# Shaping a helical minibinder against a charged nitroreductase surface

A surface crowded with charged side chains is a difficult place to bind. Water already solvates those groups well, so a binder has to replace the interactions it displaces while also covering whatever nonpolar surface is available. This site, on a nitroreductase family protein from Thermomonas sp., posed that problem across a set of loops, helices and strands.

Target sequence: MLTLADLDTRHSIPTRQLGEPGPSPTQLLRMLQTAVRVPDHGKRVPFRFLRIEGNARQALADAAAARLRQREPGVDTALEDKLRSRFTVPPVTVAIIARLGVDAKIPEVERFISASFTSLMLLLAAHAEGFGAQLLTGWISYDRPFLEDTLGLAADEQLIGTIAIGTPLIEVRDRVRPDAAELLSDWVPR

Starting minibinder, 64 residues: SDEFDKKADLYEKALEKRAERGLDPELNKYAKKALKEVRKEGEKAPEKEKEEYAFELDEVYDMI

Folding the sequences together gives this model.
């Protein structure tokens, strides 16, 4: 039985502190099978995933660094190295992609929401399997040249973010969370 | 720690350069505010907690 206590133990482990072993191909597929259990209007399946592992990690890191230098000529090499490490340190990274092509009935925003749910579900699935994980975004998620020329996204696809998955190399304490009581209000008739 | 401060300085300088280029102005504005808040809390934190604030600095910068 899934408990609130189990859910409360999940928190992000910094991407650069995720090491071997990562999920095997079979484990990752199993976690993704759980991750797709999200509300999806009209069974459009408005999401897909790219797995980055092995030698692909270095290739993606090099492409991201090259794009960073195009965007920011003269960028400090420490920042370039930091970007490379986002993709090279974790054993597995999954890109979460929203498929937002024209749909006569289901609005784009609803499909984006469904795709976004899969990212949280994957974080939970990784936790359930004993892995650490982190979702990252940043300019990588929005830069069309990177998304289209490097990641191979179609023009009508959007990157939700990347989830790094691996074995935590450090222990990370949980963060202070907002007080739910302060966020809850009763709706009253106007 | 010295590493925490060096990292914070590096990211603050990077955000200034990005602002000069007009890159991602809304994300940049958010990142500047968030970085300042993390730095403030990390400077007050006990040494055993500073590593976690260094990871928060990394996270803020990774948003941009």

All structures and outcomes described here were predicted computationally, and none was checked by experiment.

In the starting model, the binder's first helix and the loop after it lay against the target segment from Arg71 to Lys82. Its third helix ran from target Arg173 and Arg175, past Pro14 and Arg16, toward Trp139. Each round applied edits to the template, meaning the best design so far, which was initially the starting sequence.

## The end of helix 1 and the adjoining loop

Round 1 made the edit L23I in the binder's loop, where leucine had rested against target Glu72. The modelled interface improved, and the variant became the template. Ile23 kept the same partner, while binder Leu10 gained contact with target Ala78, binder Arg18 settled against target Glu72, and binder Glu52 formed a salt bridge with target Arg173. Branching closer to the backbone may have adjusted the loop and the seating of the helices, but the local contact alone did not explain the gain.

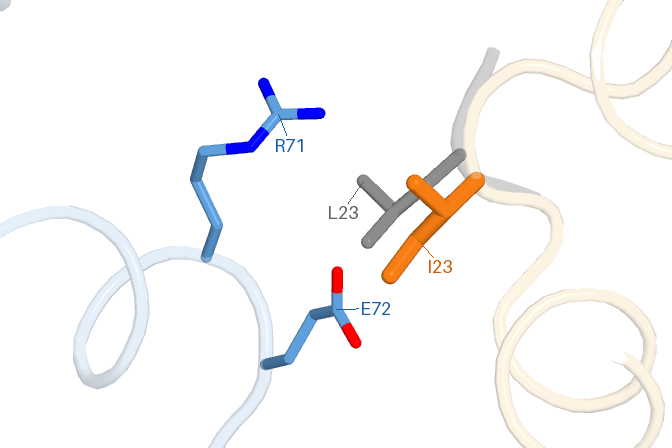
The L23I edit is shown beside target Arg71 and Glu72, with the old side chain in gray, the new one in orange and target residues in blue. Dashes in these pictures mark polar contacts in a single prediction; the text goes by what most predictions agree on, which may be fewer bonds.

In round 2, R21H replaced a helix 1 arginine that had hydrogen-bonded to the backbone of target Pro73. The calculation disfavored it, and the template was kept. His21 found no lasting partner, and distant binder Met63 lost its contacts with target Leu136 and Thr137. A short, rigid ring may have suited the edge of this target loop less well than a flexible side chain.

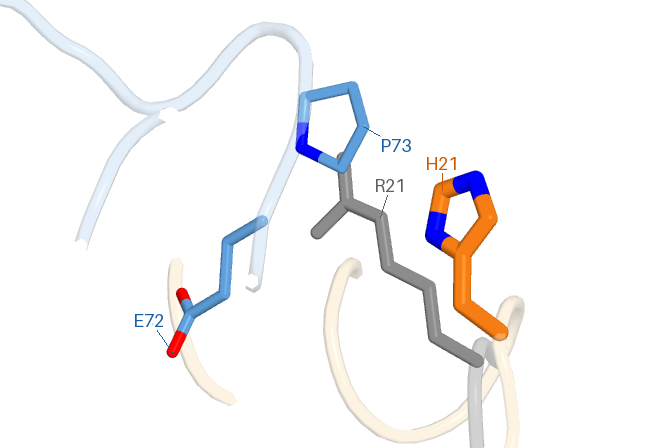
The R21H edit is shown with target Glu72 and Pro73.

## Along helix 3

Round 3 tested E59D, shortening a binder glutamate that had formed a salt bridge with target Arg175. The predicted loss was large, and the edit was dropped. The variant could not be placed reliably on the target, so its contacts could not be interpreted. Aspartate keeps the charge but lacks a methylene group, which suggested that reach mattered here. Its lower tendency to form helices may also have contributed.

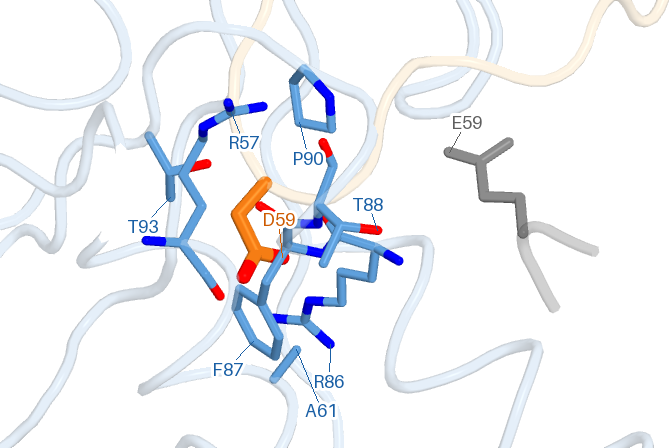
The E59D variant is laid onto the earlier design's pose, with target residues including Arg57, Arg86, Phe87 and Thr88 drawn.

F55D/M63L followed in round 4. Binder Phe55 had covered target Pro14, Gln17 and Ile170, and binder Met63 had lain against target Leu136 and Thr137. The pair was inferior by the score and was not retained. Binder Asp55 and Asp58 gained salt bridges to target Arg16, but Leu63 only grazed the target, and binder Glu49 and Glu52 lost interactions with target Arg173. The new charge pairs apparently did not repay what was given up, although this round could not divide the cost between the edits.

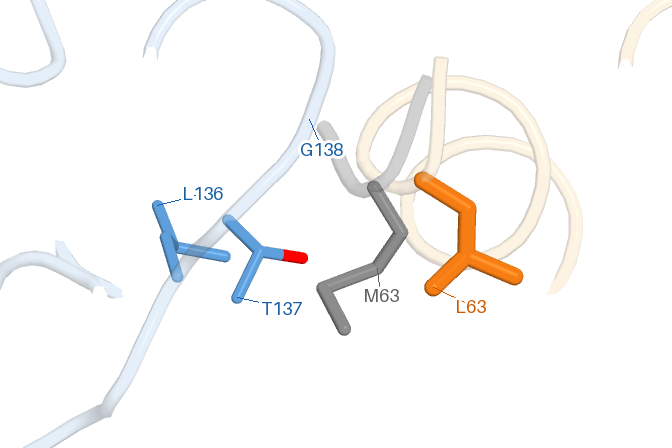
The M63L edit is shown near target Leu136, Thr137 and Gly138.

Round 5 combined E52F/M63N. Binder Glu52 had held target Arg173 through packing, a salt bridge and a hydrogen bond to its backbone, while Met63 still touched target Leu136 and Thr137. The result was a predicted gain, and both edits entered the template. Phe52 lay against target Arg173, and Asn63 hydrogen-bonded to the side chain and backbone of target Thr137, with a main-chain bond to Gly138. Aromatic rings can pack well along arginine, and a small amide can satisfy exposed polar groups in a loop. Either effect, or both, could have been responsible.

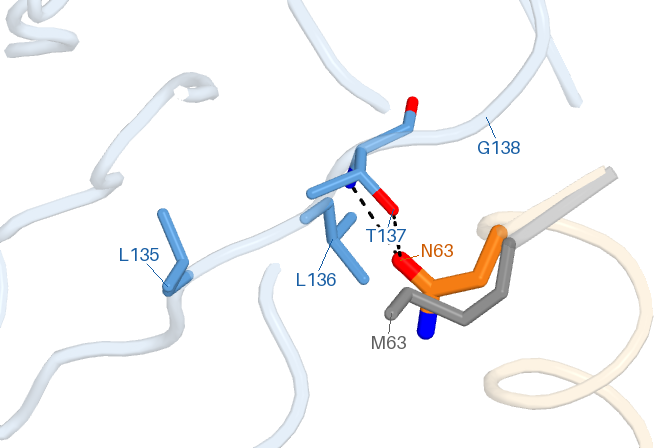
The M63N edit is shown with target Leu135, Leu136, Thr137 and Gly138.

## The faces of helices 1 and 3

Round 6 introduced R21Q/V60L. Binder Arg21 had touched target Glu72 and bonded to the Pro73 backbone, whereas Val60, in helix 3, had no consistent target contact. The calculation favored the pair, which was carried forward. Gln21 preserved the backbone hydrogen bond with a neutral side chain, and Leu60 likewise had no regular partner on the target. Glutamine may have made that bond with less flexibility to lose, or leucine may have supported the helix better than valine. Neither edit was tested alone.

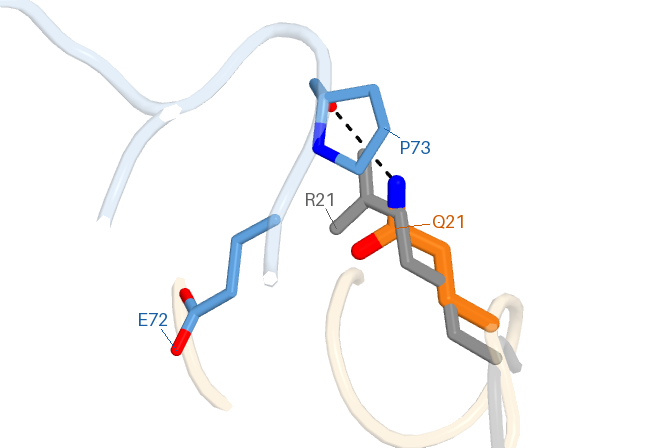
The R21Q edit is shown next to target Glu72 and Pro73.

Round 7 applied F55D by itself, removing the binder ring that sat on target Pro14, Gln17, Ile170 and Val172. The modelled interface deteriorated, so phenylalanine stayed. Asp55 reached only Pro14. A small carboxylate was probably a poor cover for this largely nonpolar patch, and the same edit could have accounted for at least part of the loss in round 4.

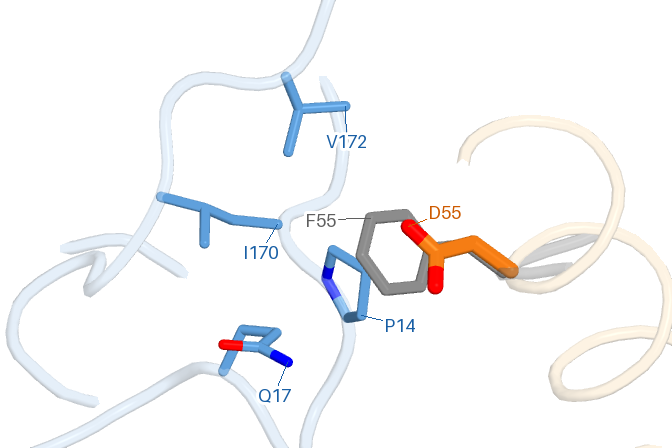
The F55D edit is shown among target Pro14, Gln17, Ile170 and Val172.

In round 8, D5Y changed an aspartate early in helix 1 that had no persistent contact with the target. The score was essentially unchanged, and the template stood. Tyr5 did not engage the target either, presumably because it lay too far away for an added ring to matter.

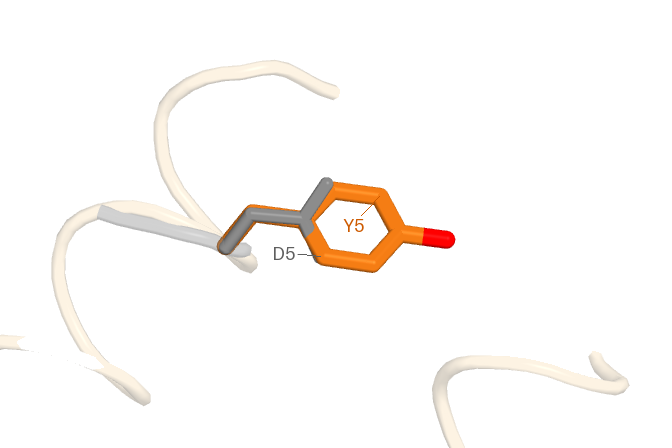
The D5Y edit is shown with no target residue close enough to be drawn.

Round 9 tried K17F/L27K. Lys17, in helix 1, had hydrogen-bonded to the backbone of target Gly74, while Leu27, in helix 2, had no stable partner on the target. The calculation showed no clear preference, and neither edit was kept. Phe17 packed against target Glu72, Gly74 and Val75, and Lys27 brushed target Gly138 and Tyr142. Binder Gln21, however, lost its bond to target Pro73. New packing may have roughly balanced the lost hydrogen bonds.

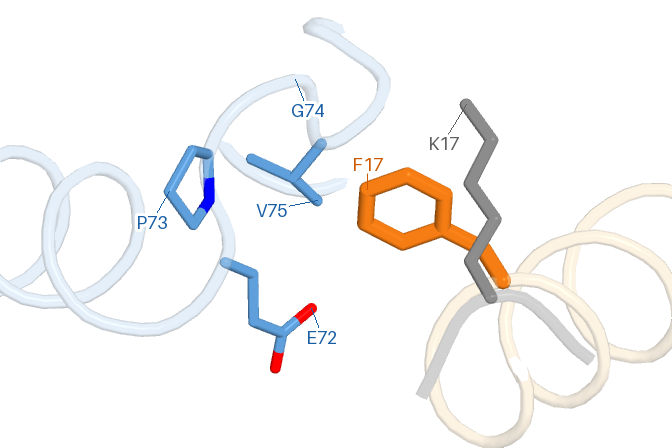
The K17F edit is shown along target Glu72, Pro73, Gly74 and Val75.

Y11F, in round 10, removed the hydroxyl from a helix 1 ring that leaned on target Leu79 and Lys82. The variant was about level with the template and was not adopted. Phe11 kept both partners, and binder Asp58 gained a salt bridge to target Lys82. The ring therefore seemed to do the useful work at this position, with little help from the hydroxyl.

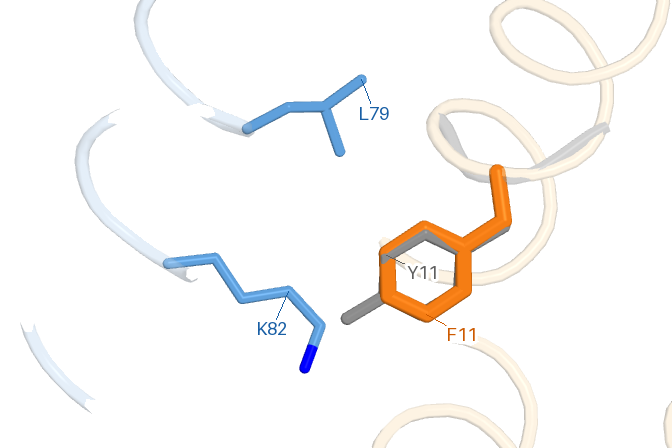
The Y11F edit is shown against target Leu79 and Lys82.

## The C-terminus and helix 1

Round 11 paired K17F/I64V. Binder Lys17 had bonded to the backbone of target Gly74, and the terminal Ile64 had made only glancing contact with target Gly138 and Trp139. A predicted loss left the template unchanged. Phe17 rested on target Glu72 and Pro73, Val64 made a main-chain hydrogen bond with target Trp139, and binder Gln21 again lost its bond to Pro73. Comparison with round 9 cast suspicion on the smaller terminal side chain, but K17F had a different companion there, so the cause remained uncertain.

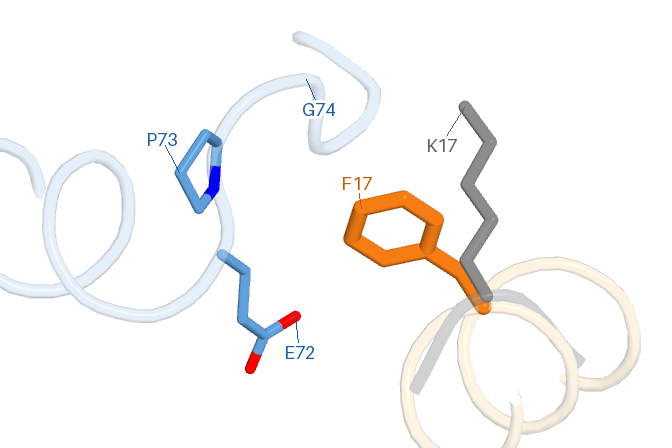
The K17F edit is shown with target Glu72, Pro73 and Gly74.

In round 12, I64D replaced that same isoleucine at the fringe of target Gly138 and Trp139. It was strongly disfavored by the calculation and was discarded. Binder Asp64 and Asn63 made main-chain bonds to target Trp139 and Gly138, respectively, while binder Arg18 stopped packing against target Glu72. These changes did not explain so large a loss. One possibility was that an extra carboxylate, beside the chain's own terminal charge, was costly to strip of water near the tryptophan.

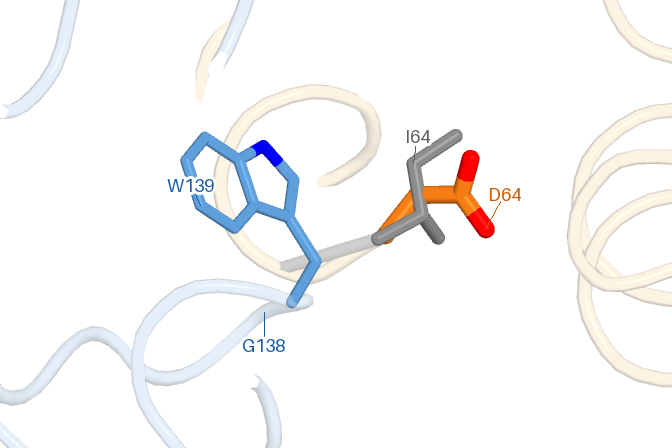
The I64D edit is shown beside target Gly138 and Trp139.

Round 13 examined L10Y/N63A. Binder Leu10 had nestled against target Asp76, Ala78 and Leu79, and binder Asn63 had hydrogen-bonded to target Thr137. The variant proved inferior by the score and was set aside. Tyr10 gained a hydrogen bond to Asp76 but no longer touched Ala78, and Ala63 only skimmed the target loop. Binder Tyr11 and Tyr61 also lost packing against target Leu79 and Lys82, respectively. Removal of the amide, disturbance from the bulkier ring, or both could have caused the decline.

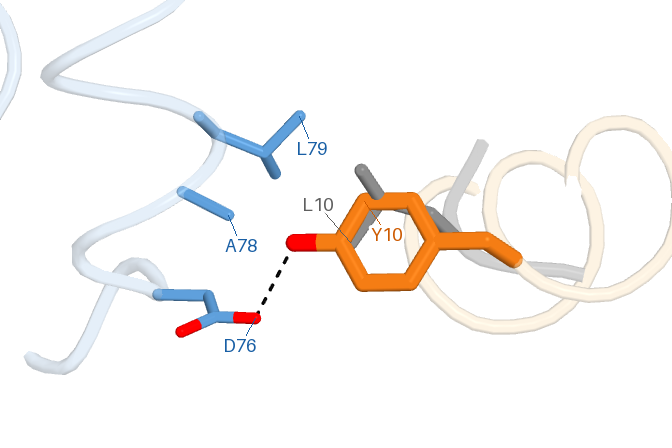
The L10Y edit is shown near target Asp76, Ala78 and Leu79.

## Aromatic contacts and the polar rim

Round 14 made the edits Y11F/F55S. Binder Tyr11 had contacted target Leu79 and Lys82, and Phe55 had spanned target Pro14, Gln17, Ile170 and Val172. The modelled interface deteriorated, and the template was retained. Phe11 kept its partners, but Ser55 scarcely reached Pro14. Because Y11F alone had been neutral on this template, losing the ring at position 55 was the likely cause. New salt bridges from binder Asp58 to target Lys82 and from binder Glu56 to target Arg175 did not compensate.

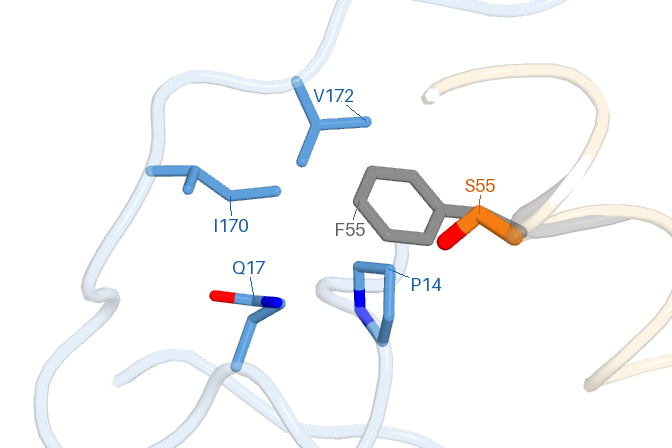
The F55S edit is shown with target Pro14, Gln17, Ile170 and Val172.

In round 15, R18E/F52L altered a helix 1 arginine that had formed a salt bridge with target Glu72 and a helix 3 ring that had covered target Val172 and Arg173. The calculation disfavored the pair, and it was not carried forward. Glu18 placed a negative charge close to Glu72, while Leu52 touched Arg173 but not Val172. Charge repulsion and reduced packing were both plausible costs, and they could not be separated.

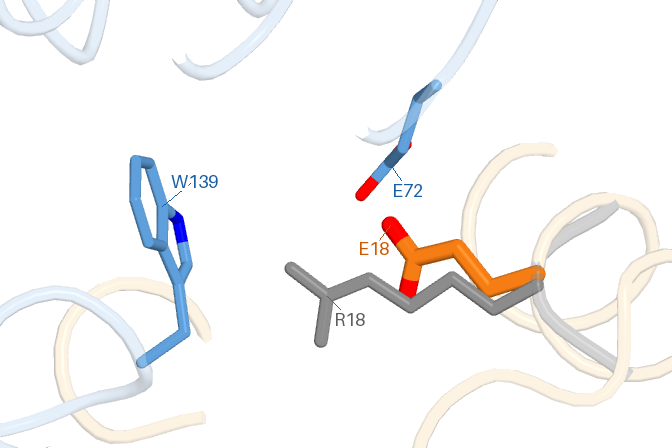
The R18E edit is shown with target Glu72 and Trp139.

Round 16 tested K7L/Q21N in helix 1. Lys7 had made no sustained target contact, and Gln21 had bonded to the backbone of target Pro73. There was no clear predicted gain or loss, so the template stayed. Leu7 lightly touched target Lys82, the shorter Asn21 lost the hydrogen bond, and binder Ala14 gained contact with target Leu79. The bond to Pro73 thus appeared dispensable in this setting, suggesting that its loss was not the whole explanation for histidine's result in round 2.

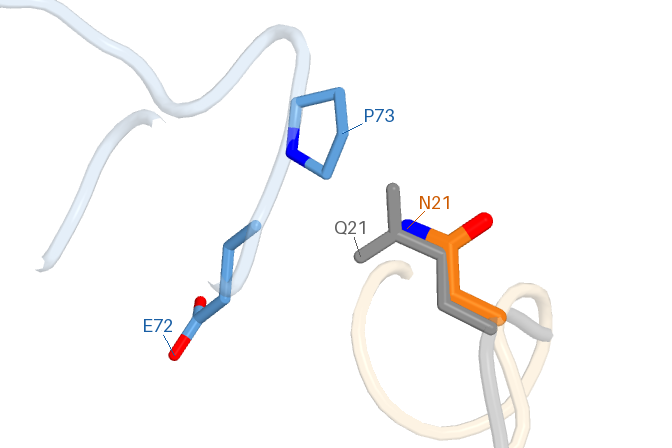
The Q21N edit is shown near target Glu72 and Pro73.

## The whole interface

The best design was the template established in round 6, carrying R21Q/L23I/E52F/V60L/M63N. It was far superior to the start by the score, and its interface was predicted with confidence.

Final sequence: SDEFDKKADLYEKALEKRAEQGIDPELNKYAKKALKEVRKEGEKAPEKEKEFYAFELDELYDNI

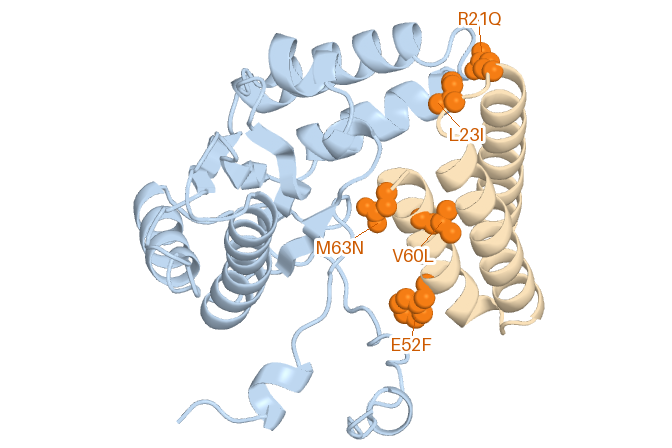
The final complex is shown with the target in pale blue, the binder in pale orange and the side chains that differ from the start as orange spheres.

The predictions favored a binder with nonpolar packing framed by complementary charges. The clearest preferences lay in helix 3: a large aromatic side chain at position 55, over target Pro14, Ile170 and Val172, and a glutamate at 59, long enough to reach target Arg175. Binder Phe52 against target Arg173 and binder Asn63 beside target Thr137 were favored together. Binder Glu49, Asp58, Tyr61 and Asp62 also met the target's basic residues, but were never varied.

On the other side of the interface, the preferred binder had leucine at 10 and either aromatic residue tested at 11 against target Leu79. Arginine at 18, glutamine at 21 and isoleucine at 23 lined the target loop around Glu72 and Pro73, although the support for Leu10, Arg18 and Gln21 came from paired edits.

The predictions argued against small polar residues at binder position 55, a shortened acid at 59, histidine at 21, aspartate at 64 and, less certainly, an acid at 18. Added salt bridges or hydrogen bonds did not rescue variants that gave up well-placed nonpolar packing.